Substitutions in a nanobody against a CASTOR ACT domain-containing protein

The target is a CASTOR ACT domain-containing protein from Sutterellaceae.

Target sequence: MTNALKIETFPYYFAIAKIRNPASINWKSPFVFVGKTDDELSLVALESEGPSDAYPVDRGYRMMRVAGTLDMSLTGILARISKVLADEEIPIFAVSTYNTDYILVKSHTFRNAIQALSRAGYLVSNEIS

Starting nanobody, numbered sequentially along the chain: QVQLQESGGGLVQPGGSLRLSCAASGSTFGIYIMGWYRQAPGKQRELVAAINSYGGTLYADSVKGRFTISRDNAKNTVYLQMNSLKPEDTAVYYCTADSFDAPRPYWGQGTQVTVSS

In silico complex, binder last:
């Protein structure tokens, strides 16, 4: 019997924002994604933990994660998930870490995203811990 | 709101079988996945098996080939057939359901499974 690939969801809302002051980042949060480039300081964080100096802020995201730790030699996992969501015209914000890929979608698209991924053979379930 | 009621737990000898049931009631329309978790004393809660609305299943490695999850959509009920039971399967088994009407999963109260001589 072949297991479906698991995608974990979380009961939190996230925001994506530009910020000016890195000292305002809450590094004690279980979820902090920072992108520092020559052009911006970007933060993905829990909606409740966004710094007051953030502008612009895009709120109302839900997050998904590919379960487990992905081997660096694996190919196409994010691409396949992204195509499933793109075929449903669901915009995504994707972040890859050392261990795995994270995908954020607007909360109003979350049901459609789960249904599309489930039809495609993924097991989408809340992470309990 | 969704209520989950487990049944079928009990005491069984090693090598024996049990069938757990979990009936969902209330606003069940939005349920998109149901599953079973277990927790043994002093251990973290772990996923045992899950099934989605399209028949996709997931099993913990420790139960593959011995346990089978199934679903009766007409009854809003999920079953866990547990065969070839081992003492390490001893735990409280919890039914869960994820639904679009809440950001957190629903949990049953749990049913004890004890595998002992």
């Amino acid at each position: 019997m072949t297991n479906a690939l698991k995608i974990e969801t979380f009961p939190y809302y996230f925001a994506i924002a530009k910020i000016r002051n890195p000292a305002s980042i809450n590094w004690k949060s279980p979820f902090v994604f920072v992108g520092k480039t020559d052009d911006e300081l970007s933060l993905v964080a829990l909606e409740s933990e966004g710094p007051s100096d953030a502008y612009p802020v895009d709120r109302g995201y839900r997050m998904m994660r590919v379960a487990g730790t992905l081997d660096m030699s694996l190919t196409g996992i994010l691409a396949r998930i992204s195509k499933v969501l793109a075929d449903e015209e669901i915009p995504i914000f994707a972040v890859s870490t050392y261990n795995t890929d994270y995908i954020l979608v607007k909360s109003h698209t979350f049901r459609n995203a789960i249904q599309a991924l489930s039809r495609a053979g993924y097991l989408v379930s809340n992470e309990i811990s | 709101q969704v209520q989950l009621q487990e049944s079928g737990g009990g005491l069984v000898q090693p090598g024996g079988s049990l069938r757990l049931s979990c009936a969902a009631s209330g606003s069940t329309f939005g349920i998109y996945i149901m599953g079973w978790y277990r927790q043994a004393p002093g251990k973290q809660r772990e996923l045992v098996a899950a099934i989605n609305s399209y028949g996709g299943t997931l099993y913990a490695d420790s139960v593959k080939g011995r346990f089978t999850i199934s679903r009766d959509n007409a009854k809003n009920t999920v079953y866990l057939q547990m065969n070839s039971l081992k003492p390490e399967d001893t735990a409280v088994y919890y039914c869960t359901a994820d639904s679009f009407d809440a950001p957190r999963p629903y949990w049953g109260q749990g049913t004890q499974v004890t595998v002992s001589s």

All structures and binding effects described here are computed, not measured.

Leu58Phe, in the binder's CDR2, is predicted to destabilize the complex greatly. Leucine rests against target Asn3, Lys6 and Leu123, while phenylalanine keeps Asn3 and Leu123 but loses Lys6. The flat ring probably fits this spot less well than a smaller, branched side chain. Leu58 stays.

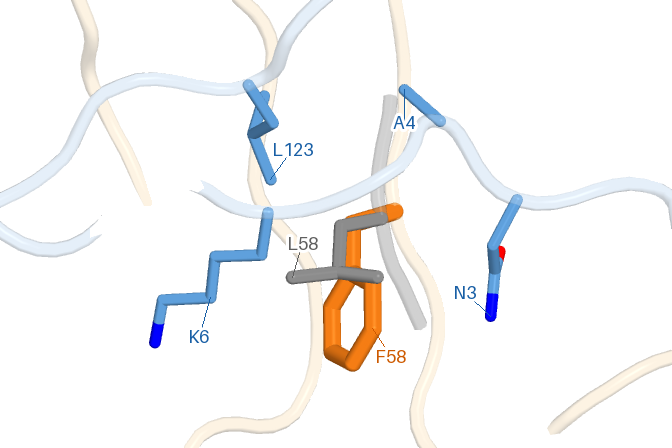
Leu58Phe beside target Asn3, Lys6 and Leu123, with the old side chain in gray, the new one in orange and target residues in blue. Dashes in these pictures mark polar contacts in a single prediction; the text goes by what most predictions agree on, which may be fewer bonds.

Gly30Asp, in CDR1, makes no real difference to the prediction. Glycine has no lasting contact with the target, and aspartate forms a salt bridge with Arg111 on the target's helix. Such a pair may gain little over leaving both charges in water. The starting sequence remains the best design so far.

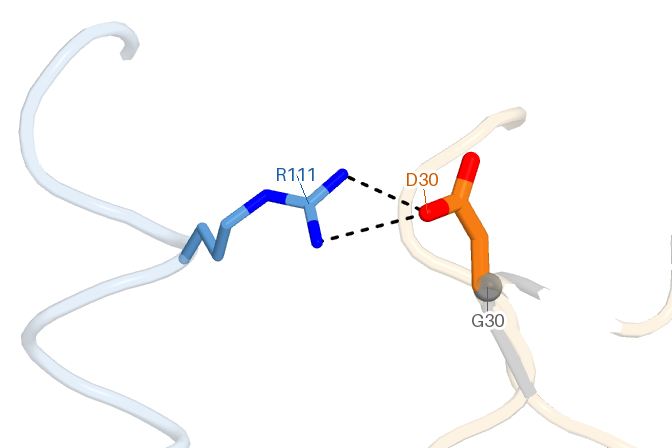
Gly30Asp and target Arg111.

Leu58Gln is strongly disfavored by the calculation. The variant has no reliable modelled pose, so nothing can replace leucine's contacts with target Asn3, Lys6 and Leu123 in a comparison. With both an aromatic ring and a polar amide faring badly, the position seems to need leucine's shape as well as its nonpolar character.

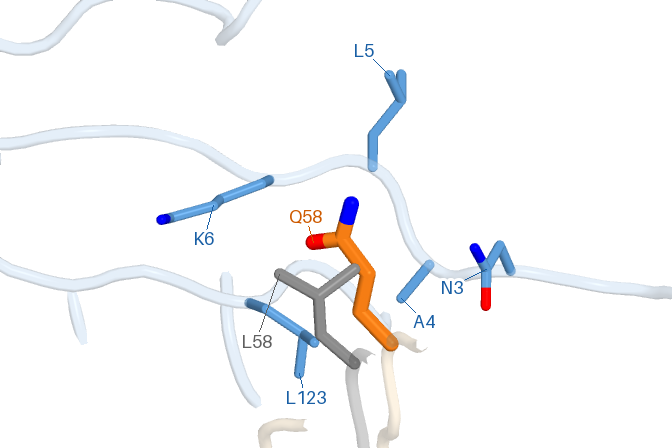
Leu58Gln near target Asn3, Ala4, Lys6 and Leu123.

Gly30Asp + Gly56Phe comes out ahead in the prediction. Asp30 again pairs with target Arg111. In CDR2, Gly56 only grazes target Leu123, whereas Phe56 lies against Gly121, a loop residue whose lack of a side chain leaves its backbone accessible. Binder Ile33 also gains contact with target Val124, and binder Asn52 gains a hydrogen bond to the backbone of Ser118. Since Gly30Asp alone was neutral, Gly56Phe is the likelier source of the gain. Both substitutions are carried forward.

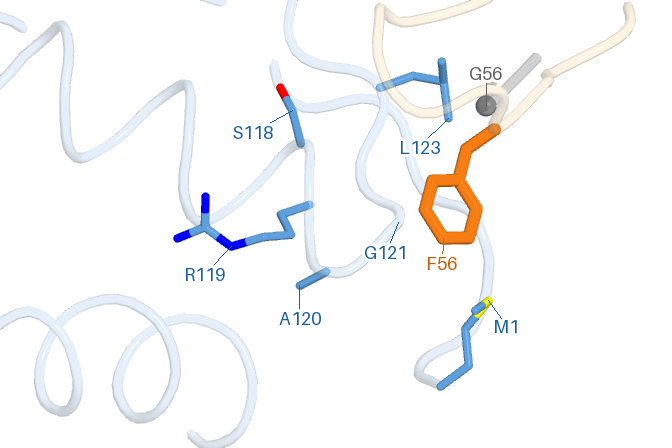
Gly56Phe among target Ser118, Arg119, Gly121 and Leu123.

Phe100Leu, in CDR3, is predicted to be harmful. Both side chains touch Arg111, Ile114 and Gln115 on the target's helix, and the variant even adds contacts elsewhere, including binder Tyr32 with target Val124. The contacts therefore do not explain the loss, though a broad ring may cover the helix more fully. Phe100 is kept.

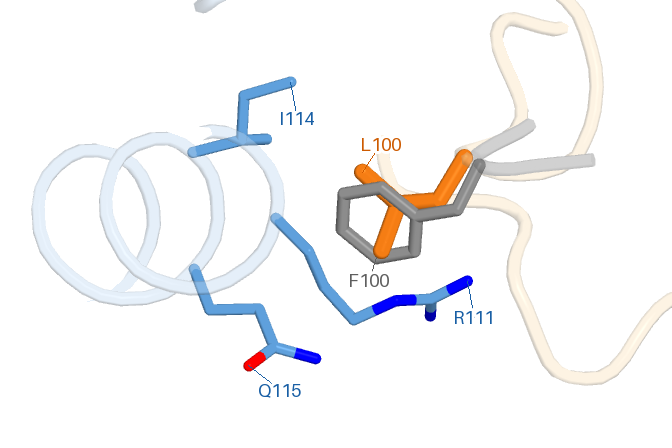
Phe100Leu against target Arg111, Ile114 and Gln115.

Pro103Leu, also in CDR3, is predicted to stabilize the complex. Proline touches only target Pro11. Leucine keeps that contact, reaches Tyr13 and Arg62, and makes a backbone hydrogen bond to Asn126, although binder Asp98 loses some packing against Asn126. The longer nonpolar side chain plausibly covers surface that proline cannot reach. This variant becomes the best design so far.

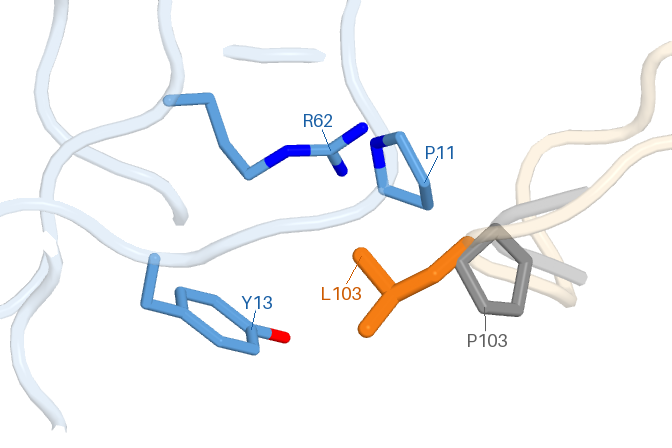
Pro103Leu with target Pro11, Tyr13 and Arg62.

Ile33Asn, in CDR1, is favored by the calculation. Isoleucine lies along target strand residues Leu123, Val124 and Ser125, while asparagine touches only Leu123. The gains appear around it: binder Tyr32 now contacts Val124 and hydrogen bonds to Asn126, and binder Ala50 meets Leu123 as binder Asn52 loses touch with it. A compact side chain may let its neighbors settle onto the strand. Asn33 is carried forward.

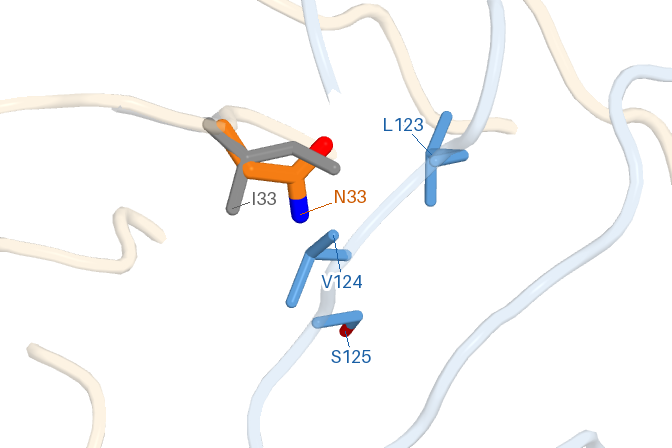
Ile33Asn beside target Leu123, Val124 and Ser125.

Asn52Ala, in CDR2, comes out far behind in the prediction. In the best design so far, the asparagine hydrogen bonds to the backbone of target Ser118 and Tyr122. Alanine's methyl group cannot do this, and the calculation finds no dependable placement for the variant. Those bonds likely anchor CDR2 where the target's helix ends, and Asn52 stays.

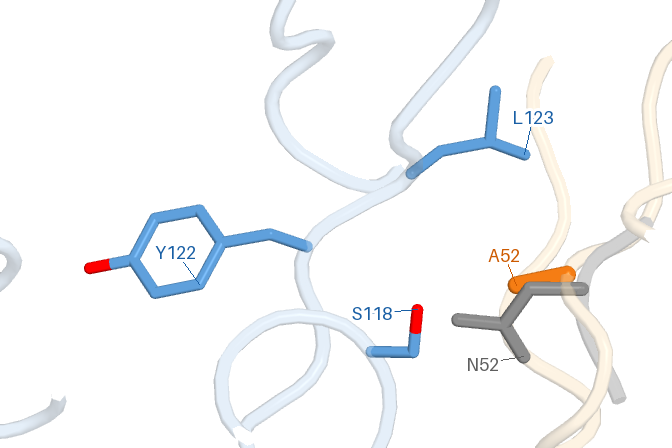
Asn52Ala laid onto the earlier design's pose, near target Ser118, Tyr122 and Leu123.

Asn33Gln is predicted to be very harmful. Glutamine keeps the contact with target Leu123 and adds a hydrogen bond to the backbone of Val124. However, binder Tyr32 loses Val124 and Asn126, and binder Ala50 loses Leu123, which Asn52 touches again. These are the neighboring contacts that arrived with Asn33, suggesting that glutamine, like isoleucine, is too bulky to allow them. Asn33 is retained.

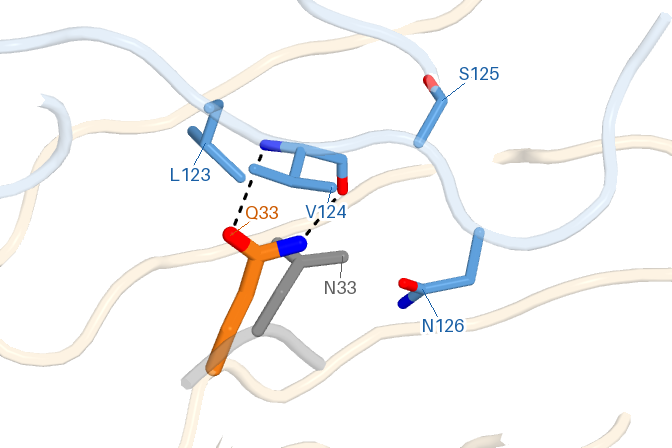
Asn33Gln along the target strand from Leu123 to Asn126.

Asp98Glu + Arg104Gly, both in CDR3, is disfavored by the calculation. Glutamate preserves aspartate's packing and hydrogen bonds at target Ser125 and Asn126 and adds a bond to the Asn126 side chain. Glycine only brushes Pro11 and Asn126, where arginine rested on Pro11. Binder Asn33 gains a bond to Ser125, but Tyr32 loses Val124 and Asn126, and Phe100 loses target Phe110. The longer acid, the more flexible loop or both could be responsible. Neither substitution is kept.

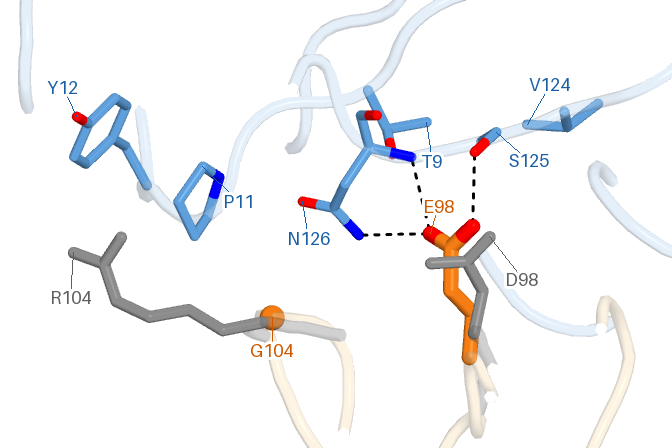
Asp98Glu + Arg104Gly near target Pro11, Ser125 and Asn126.

Phe56Gln is predicted to destabilize the complex severely. Phenylalanine covers target Gly121, but the glutamine variant yields no trustworthy pose, so contacts cannot explain the drop. A long, flexible amide may sit poorly against this loop. Phe56 stays.

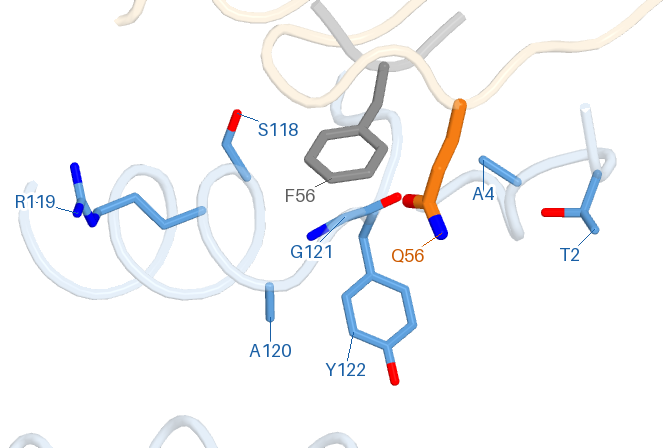
Phe56Gln near target Ser118, Arg119, Gly121 and Tyr122.

Tyr59Trp, in CDR2, is predicted to be harmless but brings no gain. Tyrosine touches target Met1 and makes a backbone hydrogen bond to Asn3. Tryptophan keeps both and spreads onto Thr2 and Asn3, while binder Leu58 loses its contact with Asn3. The larger ring seems mostly to redistribute contact at the target's N-terminus, so Tyr59 remains.

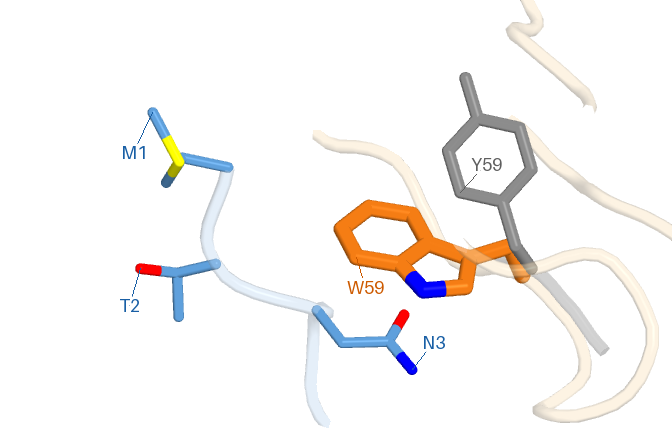
Tyr59Trp with target Met1, Thr2 and Asn3.

Tyr54Ser + Asp98Thr comes out far behind in the prediction, with no convincing pose. In CDR2, Tyr54 had leaned on target Ser118 and Arg119 and hydrogen bonded to Arg119, while Asp98 in CDR3 had bonded to Ser125 and Asn126. Serine lacks the ring's reach and threonine lacks the carboxylate, so either could matter, and this variant cannot separate them. Both are discarded.

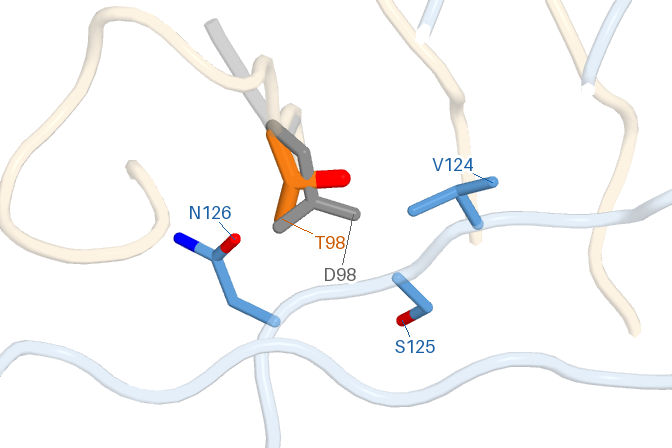
Asp98Thr laid onto the earlier design's pose, beside target Val124, Ser125 and Asn126.

Phe56Asn leaves the predicted stability about unchanged. Asparagine touches target Gly121 as phenylalanine does, although binder Asn52 loses its bond to Ser118 and binder Phe100 loses Gln115. An aromatic ring is thus not required, and polarity alone cannot explain the glutamine result. Phenylalanine and asparagine both have a flat group close to the backbone, which may suit this loop. Phe56 is kept.

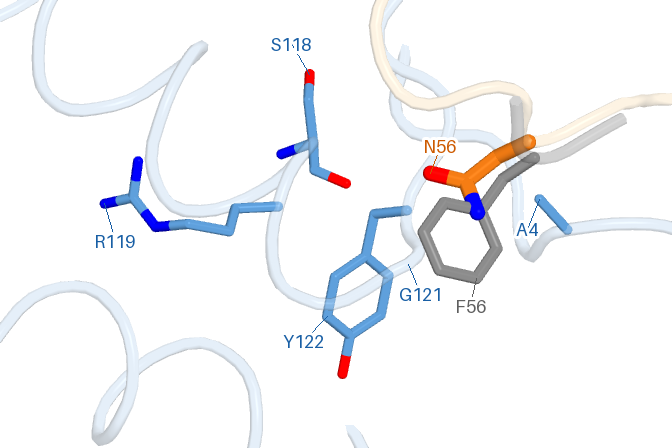
Phe56Asn near target Ser118, Gly121 and Tyr122.

Asp30Gly, a return to the starting residue, is neutral in the calculation. The salt bridge with target Arg111 disappears, as does binder Phe100's contact with Phe110. This agrees with Gly30Asp alone: the charge pair appears dispensable. Asp30 stays, since removing it offers no advantage.

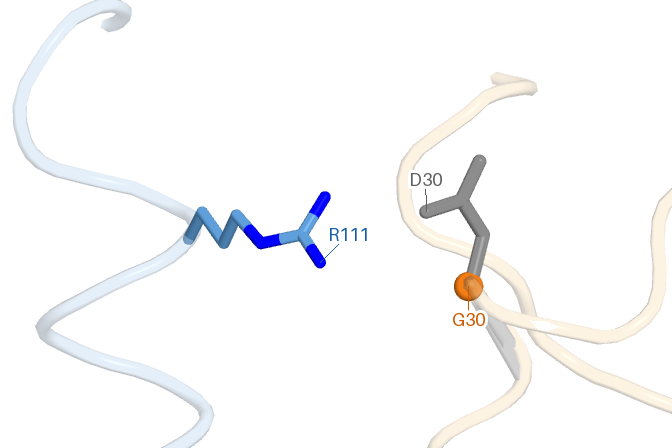
Asp30Gly and target Arg111.

The best design overall carries Gly30Asp + Ile33Asn + Gly56Phe + Pro103Leu. It comes out far ahead of the starting nanobody in the prediction, and its interface is modelled with confidence.

Final sequence: QVQLQESGGGLVQPGGSLRLSCAASGSTFDIYNMGWYRQAPGKQRELVAAINSYGFTLYADSVKGRFTISRDNAKNTVYLQMNSLKPEDTAVYYCTADSFDALRPYWGQGTQVTVSS

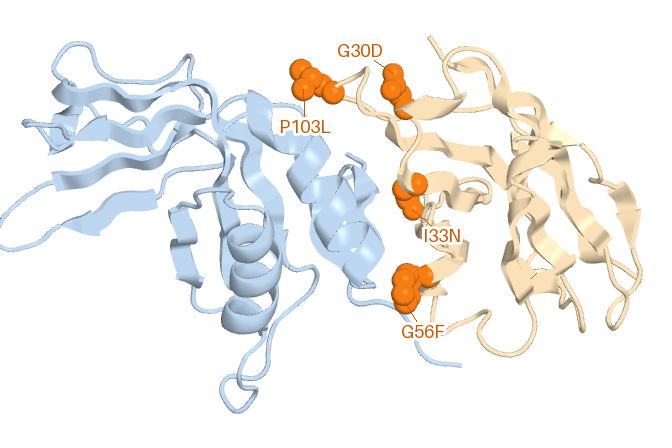
The final complex, with the target in pale blue, the binder in pale orange and the side chains that differ from the start as orange spheres.

The predictions favor a binder fitted closely around the target's Leu123 to Asn126 strand and the neighboring helix. On the binder, they favor leucine at 58 against target Lys6 and Leu123, asparagine at 52 for backbone hydrogen bonds, and a compact asparagine at 33 that appears to leave room for Tyr32. They also prefer phenylalanine at 100 on the helix, leucine at 103 reaching target Tyr13 and Arg62, and phenylalanine or asparagine at 56 over Gly121. Binder Tyr54, Asp98 and Arg104 are sensible to keep, though they were changed only in pairs. Framework residues Tyr37 and Trp107 contact target Ile128 but were never varied.

The calculations argue against glutamine at binder positions 33, 56 and 58, phenylalanine at 58, alanine at 52 and leucine at 100. A salt bridge from position 30 or a larger ring at 59 adds little. For this target, a new contact is worth judging by what happens to the contacts around it.